# Shaping a minibinder for an archaeal winged-helix protein

The target, an ArnR1-like winged helix-turn-helix domain-containing protein: MLLEEERKMSYRNQIKIIADILTVAKDYGEEDGVGITTLLRRANLSYSRLVKLLKDLIKAGLIIEIEKEKGSKYMISEKGIKFLEVYAQFEDFAQSFGLKL

The starting 94-residue minibinder: DSEEEESSSEEERIFKILFKIFLKKLKKMFPVFLEVYVALGGDGEEFFREFKKIPRKAFRRLVRLARERGIDVEEFREAVEEALEELREIARQQ

A model of the two together, with the target as the first chain:
Amino acid sequence: MLLEEERKMSYRNQIKIIADILTVAKDYGEEDGVGITTLLRRANLSYSRLVKLLKDLIKAGLIIEIEKEKGSKYMISEKGIKFLEVYAQFEDFAQSFGLKL
Amino acid sequence: DSEEEESSSEEERIFKILFKIFLKKLKKMFPVFLEVYVALGGDGEEFFREFKKIPRKAFRRLVRLARERGIDVEEFREAVEEALEELREIARQQ
């Protein structure tokens, strides 16, 4: 019950979760990409939520999936880097007006 | 007093600059966030309805601060509504 109401009111929480995942991919996925275990540990999400979100982020072009022998690695795209830059700039300015994203 | 008016006018100019920079950043990020929200299965006009609350909340805070300083904020109102109409049109085209 509370989860549905939080989702309806938390579009900003969705954007923040996306930003968090992209940040992990950027920071830990430099040349080789990052594995799902690292994303799971750092993003504080359930496995099923993370898998669904990764699928959607790949479709949106924010994450690049790289197939490897031991499973997929994930790397932030140029579009994902742009998303993070825009998000950080807006977060800084929102905080200057005493707003929370 | 002319010093008081000049100081108040300078504060109004500074507020105007800061708010316009905020709106410019908002306009820059809106299409980026909108594209992601829609790609995740969201409705673009629904996103706009929720998103517009951010600049309106910022404007209400600025109105409070401006009134404490005797600053007229009517031109900021026009800037907010013009920006929101621009963002609404972008959302409609998704």
């Amino acid at each position: 019950m509370l989860l549905e109401e939080e989702r309806k009111m938390s579009y900003r929480n969705q954007i923040k979760i996306i930003a968090d995942i992209l940040t992990v991919a950027k920071d830990y996925g430099e040349e080789d990409g990052v594995g799902i275990t690292t994303l799971l540990r750092r993003a504080n999400l359930s496995y099923s939520r993370l898998v669904k979100l990764l699928k959607d982020l790949i479709k949106a072009g924010l994450i690049i999936e790289i197939e490897k022998e031991k499973g997929s690695k994930y790397m932030i795209s140029e579009k994902g880097i742009k998303f993070l830059e825009v998000y950080a700039q807006f977060e800084d300015f929102a905080q200057s007006f005493g707003l929370k994203l | 007093d002319s010093e008081e008016e000049e100081s108040s006018s300078e504060e109004e100019r500074i507020f105007k600059i800061l708010f316009k920079i905020f709106l410019k950043k908002l306009k820059k990020m809106f299409p980026v966030f909108l594209e992601v929200y829609v790609a995740l299965g969201g409705d673009g006009e629904e996103f706009f309805r929720e998103f517009k609350k951010i600049p309106r909340k910022a404007f209400r805070r600025l109105v409070r601060l401006a009134r404490e300083r005797g600053i007229d904020v009517e031109e900021f109102r026009e800037a907010v509504e013009e920006a929101l109409e621009e963002l609404r049109e972008i959302a409609r085209q998704q």

The binder's first two helices meet a largely hydrophobic site that includes target residues Y11, I15, F83, F90, F93 and F97. All structures and binding changes here are predicted, not measured. Each variant makes swaps in the binder and is compared with its parent, the best design so far.

## 1. Positions 28, 51 and 57

Binder K28 sits near the target's like-charged K82, F51 grazes Y11, and K57 rests on L99. Would K28->Q/F51->L/K57->S be a gain or a loss for predicted binding?

Neither, and the parent stays. Q28 brushes target V86 and Q89, L51 still grazes Y11, and S57 loses contact. These effects may be small or may cancel.

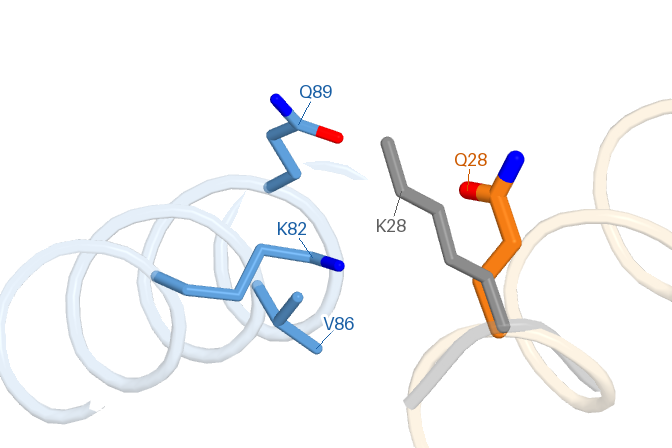
K28->Q near target K82, V86 and Q89, with the old side chain gray, the new one orange and target residues blue. Throughout, dashed lines are the polar contacts of just the one model drawn; some don't hold up in repeat predictions, and the text doesn't count them.

## 2. Positions 22, 36 and 40

In helix 1, F22 touches target F90, F93, A94 and F97, V36 meets L62 and F83, and L40 meets L53 and D56. Would F22->Y/V36->S/L40->I leave binding unaffected?

No, predicted binding drops sharply, with no reliable pose. Hydroxyls may suit these greasy spots poorly, though no single swap can be blamed.

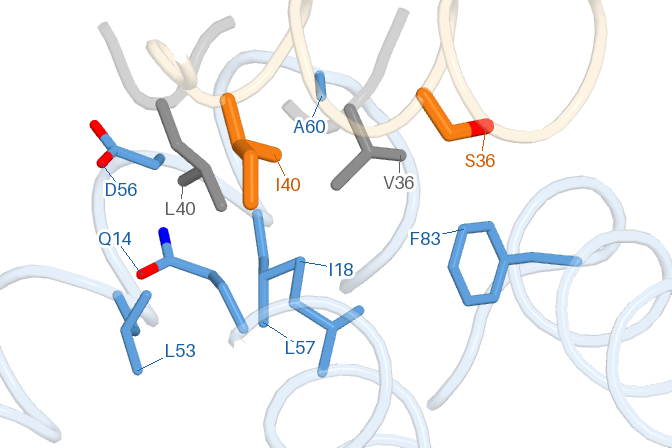
L40->I and V36->S near target I18, L53, D56 and F83.

## 3. Position 29

M29, in helix 1, lies against target F90. Does M29->I leave affinity intact?

Predicted affinity actually increases, making this the new parent. I29 touches target V86 as well as F90, and binder V32 and F33 gain contacts, although F22 loses F90. A stiffer, branched side chain probably seats this stretch better.

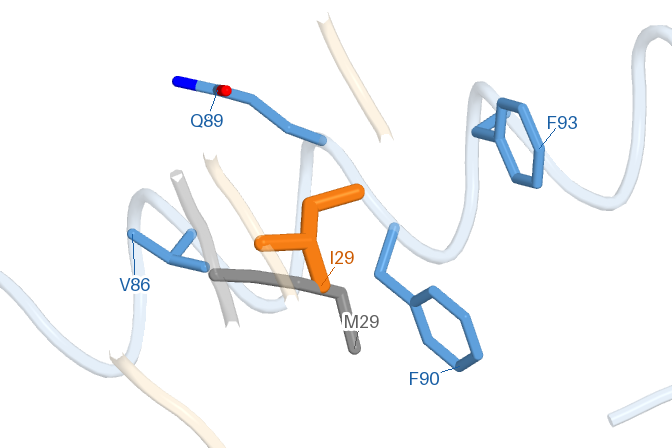
M29->I near target V86, F90 and F93.

## 4. Position 33

Binder F33 nestles among target I15, F83, V86, Y87 and F90. True or false: F33->Y makes a weaker binder.

True, it is predicted to be weaker. Y33 keeps the same neighbors, so contacts alone do not explain the loss. Burying a hydroxyl may be the cost.

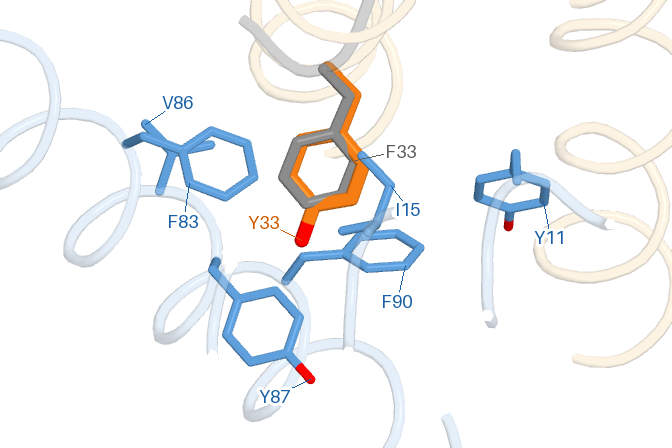
F33->Y among target I15, F83, Y87 and F90.

## 5. Position 54

I54, in helix 2, touches target F90. Is the I54->F variant worse at binding than the parent?

No, it is predicted to be better, and is kept. F54 reaches target F93, A94 and L99 too, so the ring likely fills hydrophobic space that isoleucine leaves open. Binder K28 also gains a hydrogen bond to Q89.

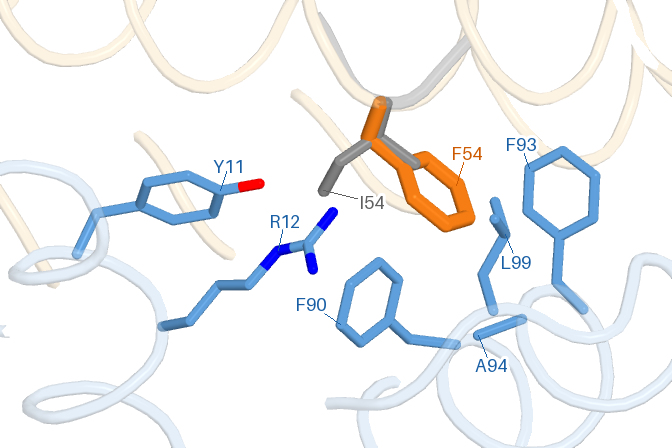
I54->F near target F90, F93, A94 and L99.

## 6. Positions 50 and 51

Binder E50 and F51 both lean on target Y11. Would E50->V/F51->N be a gain or a loss?

A large predicted loss, leaving the binder's placement uncertain. Removing an acid and an aromatic ring may undo the fit around Y11, but their shares cannot be separated.

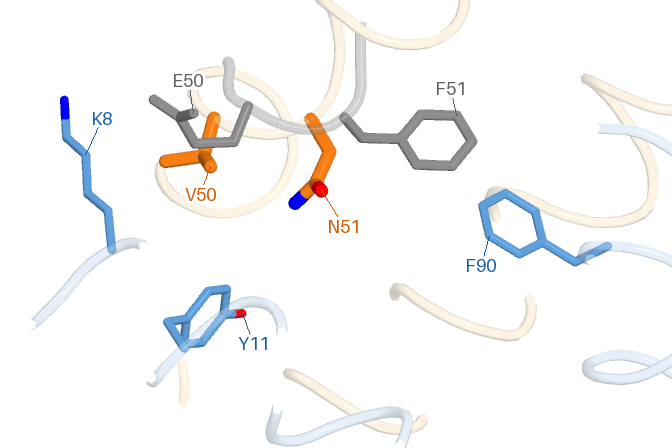
E50->V and F51->N near target K8, Y11 and F90.

## 7. Positions 36 and 54

Binder V36 contacts target L62 and F83, while F54 sits among F90, F93, A94 and L99. Is it true that V36->N/F54->Y would leave binding unaffected?

No, predicted binding falls steeply, and no dependable complex emerges. Both swaps bring polar groups into hydrophobic contacts, so either could be responsible.

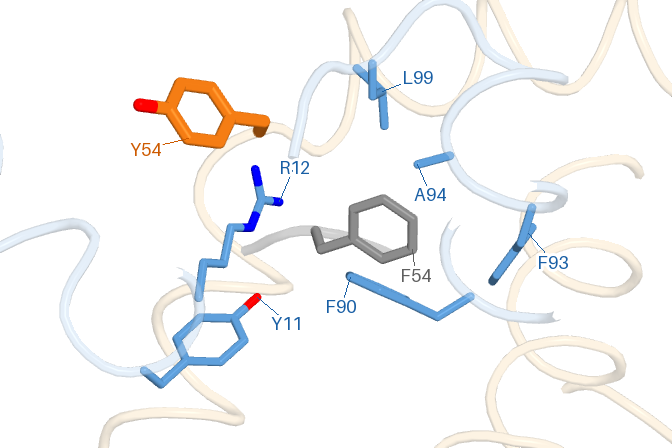
F54->Y, laid onto the parent's pose, near target F90, F93, A94 and L99.

## 8. Position 54

The parent still has F54 against target F90, F93, A94 and L99. Does F54->Y alone leave affinity intact?

No, computed affinity drops sharply, again without a trustworthy pose. The hydroxyl probably lacks room or a partner here. This swap could account for the previous loss by itself, leaving the effect of V36->N unknown.

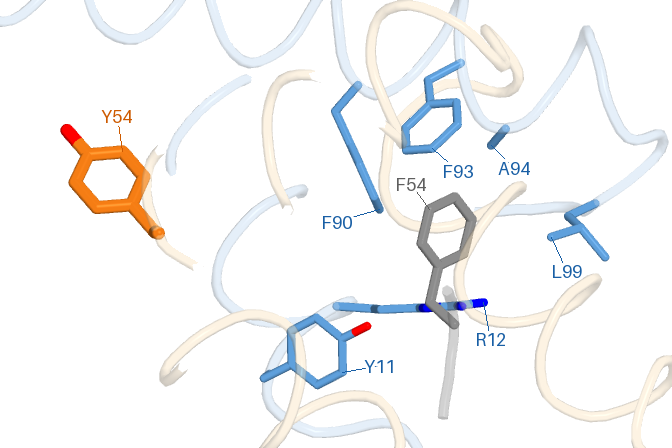
F54->Y alone, laid onto the parent's pose, beside target F90, A94 and L99.

## 9. Position 50

E50, in helix 2, rests against target Y11. True or false: E50->D weakens binding.

False, predicted binding strengthens, and the swap is carried forward. D50 keeps the contact and adds a hydrogen bond to the Y11 backbone. In this parent, the shorter acid seems better placed to make it.

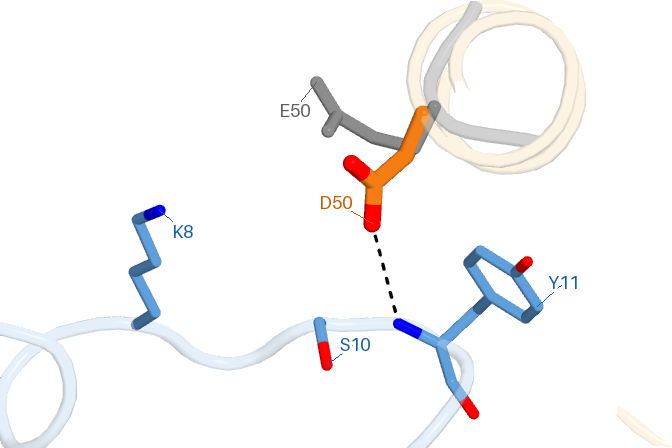
E50->D near target K8, S10 and Y11.

## 10. Positions 31 and 61

P31, in helix 1, has no lasting target contact, and R61, in helix 2, only skims target F97 and G98. Is P31->V/R61->N worse at binding than the parent?

No, it is modelled as better and becomes the parent. N61 hydrogen-bonds to the F97 backbone and binder F19 gains contact with F97, though D50 loses its hydrogen bond. V31 stays off the target, but replacing proline may steady the helix. Either swap could contribute.

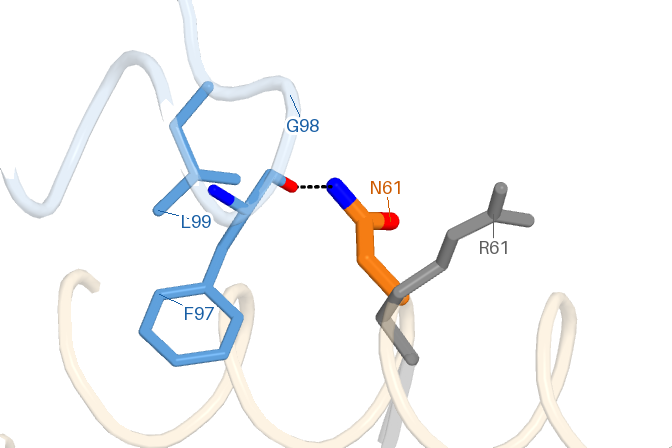
R61->N near target F97, G98 and L99.

## 11. Positions 37, 50 and 57

Binder Y37 and D50 touch target Y11, and K57 touches L99. Would Y37->I/D50->E/K57->A be a gain or a loss?

A predicted gain, and all three swaps are kept. I37 contacts target Y11 and I15, and A57 retains L99. The restored E50 touches S10 and hydrogen-bonds to the backbone of Y11 and R12. Binder D43 and E46 also form hydrogen bonds with Y11, while F51 loses touch with it.

The smaller residue at 37 may let this region settle around Y11, so the preferred acid at 50 could depend on its neighbors.

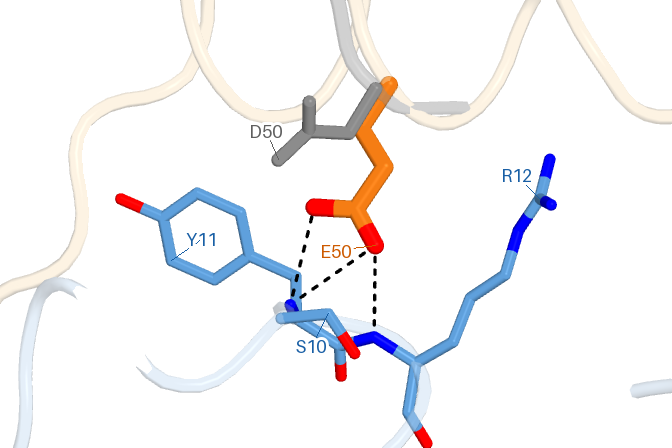
D50->E near target S10, Y11 and R12.

## 12. Position 35

E35, in helix 1, forms a salt bridge with target K79. Is it true that E35->D would leave binding unaffected?

Yes, predicted binding is essentially unaffected, and the parent stays. D35 loses the bridge, while binder F33 and F54 gain contact with V86 and F93, respectively. The bridge may be worth little, or the extra packing may compensate.

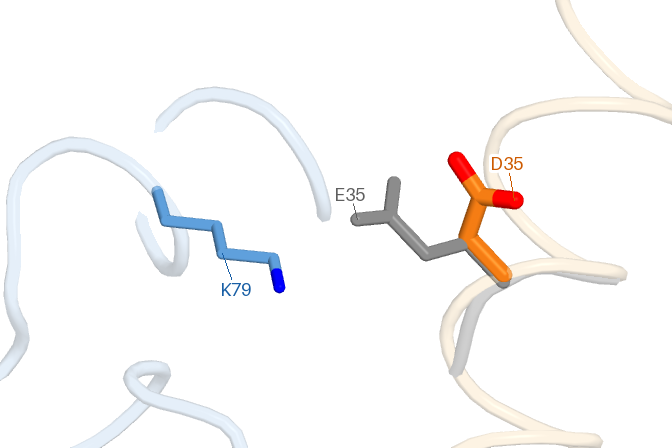
E35->D near target K79.

## 13. Position 61

Binder N61 hydrogen-bonds to the backbone of target F97 and G98. Does N61->I leave affinity intact?

No, predicted affinity drops. I61 lies against F97 and L99 but cannot make those bonds, and binder F19 loses F97. This edge of the site seems to prefer a polar partner for its backbone.

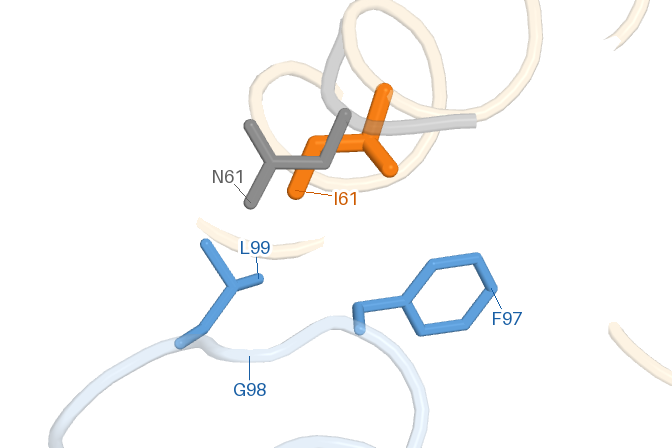
N61->I near target F97, G98 and L99.

## 14. Position 33

Binder F33 is surrounded by target I15, F83, Y87 and F90. True or false: F33->N makes a weaker binder.

True, it is predicted to be far weaker, with no well-defined pose. A small amide probably leaves the pocket underfilled and too polar. Together with the tyrosine result, this suggests a need for nonpolar bulk.

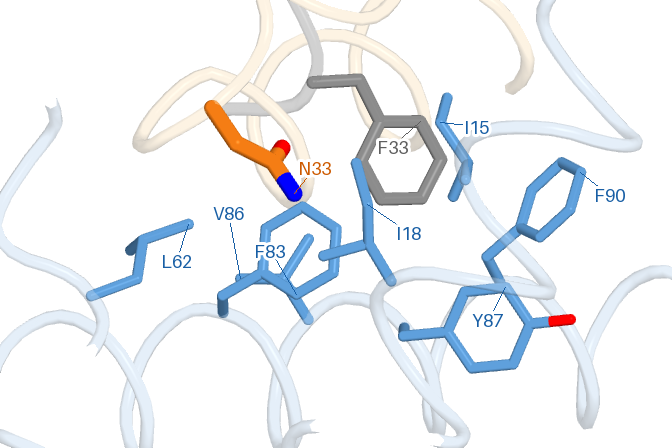
F33->N, laid onto the parent's pose, among target I15, F83, Y87 and F90.

## 15. Position 28

Binder K28 again lies near the positive charge of target K82. Is K28->L worse at binding than the parent?

No, they are comparable in predicted binding, so K28 remains. L28 removes the like-charge pairing and touches target V86. As with the earlier glutamine variant, little changes, suggesting that the repulsion matters little.

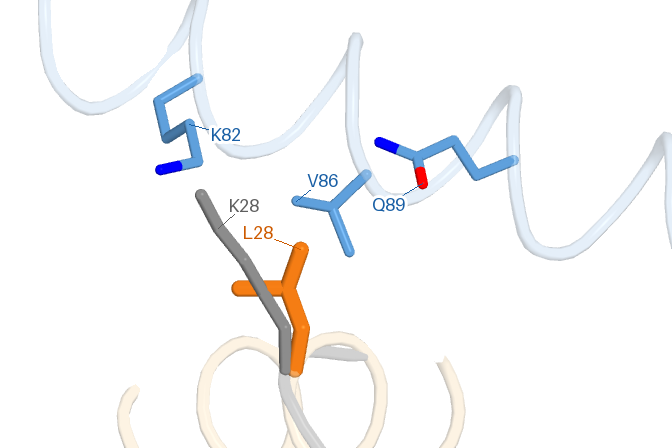
K28->L near target K82, V86 and Q89.

## 16. Position 58

A58, in helix 2, touches target F97. Would A58->V be a gain or a loss?

Neither, according to the prediction, and the parent stands. V58 also reaches target L99, so there appears to be room for a larger side chain but little reward.

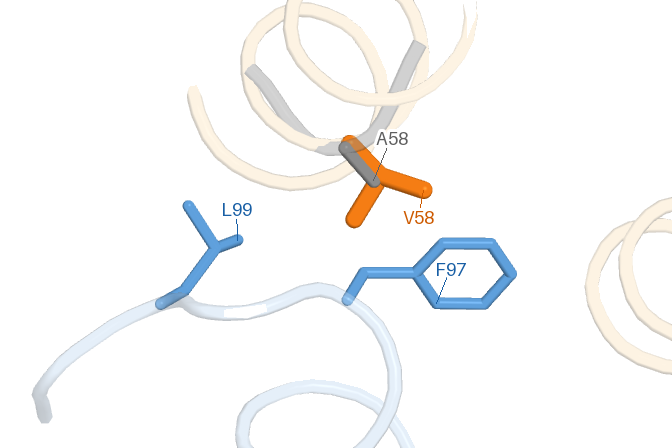
A58->V near target F97 and L99.

## 17. Position 22

F22, in helix 1, sits against target F93 and F97. Is it true that F22->H would leave binding unaffected?

No, predicted binding drops greatly, and the pose becomes unreliable. Histidine's smaller, polar ring is probably a poor partner for these phenylalanines. The earlier variant containing Y22 fits that reading, though it carried other swaps.

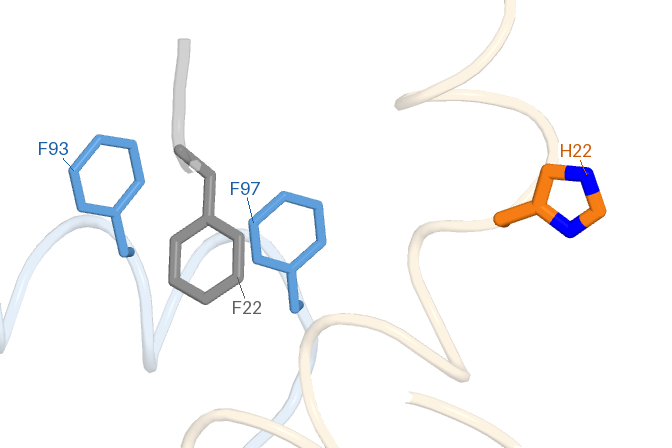
F22->H, laid onto the parent's pose, near target F93 and F97.

## 18. Positions 35 and 50

Binder E35 pairs with target K79, while E50 touches S10 and Y11 and bonds to the Y11 and R12 backbone. Does E35->L/E50->P leave affinity intact?

No, computed affinity falls sharply, with no credible pose. Proline removes the acid and may distort helix 2. It is the likelier cause, since losing the K79 bridge was tolerated before, but neither swap is tested alone.

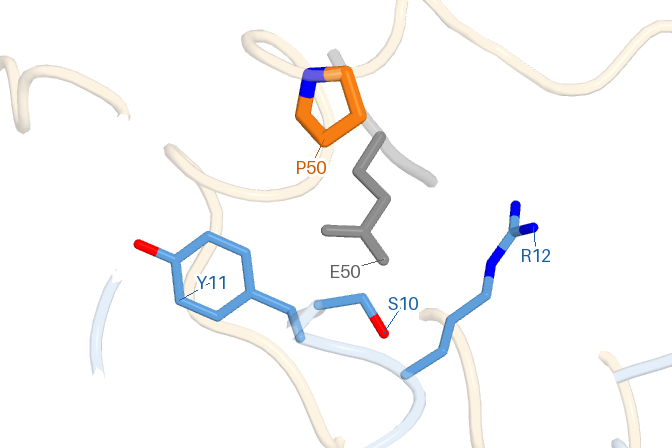
E50->P, laid onto the parent's pose, near target S10, Y11 and R12.

## What this target wants

The best design is variant 11, which differs from the start by M29->I/P31->V/Y37->I/I54->F/K57->A/R61->N. It has a confidently modelled interface and is predicted to bind far better than the start.

Its sequence: DSEEEESSSEEERIFKILFKIFLKKLKKIFVVFLEVIVALGGDGEEFFREFKKFPRAAFRNLVRLARERGIDVEEFREAVEEALEELREIARQQ

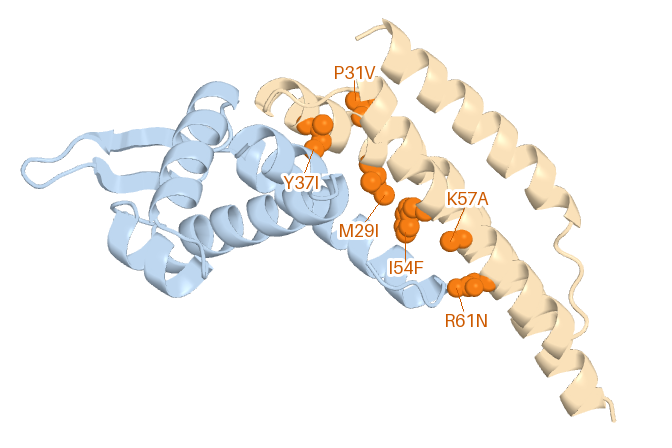
The final complex, with the target pale blue, the binder pale orange and side chains that differ from the start as orange spheres.

The predictions favor a hydrophobic center: binder F22 against target F93 and F97, I29 against V86, F90 and F93, F33 in the pocket by I15 and F83, and F54 against F90, A94 and L99. Binder V36, I37 and L40 extend this surface, though none is tested alone.

At the edges, they favor side chains that hydrogen-bond to the target's backbone: an acid at binder position 50 for Y11 and R12, and asparagine at 61 for F97 and G98. Positions 28, 35 and 58 tolerate the single swaps tried. Avoid polar groups at 22, 33 and 54, even tyrosine's hydroxyl, as well as isoleucine at 61 and, less certainly, valine or proline at 50.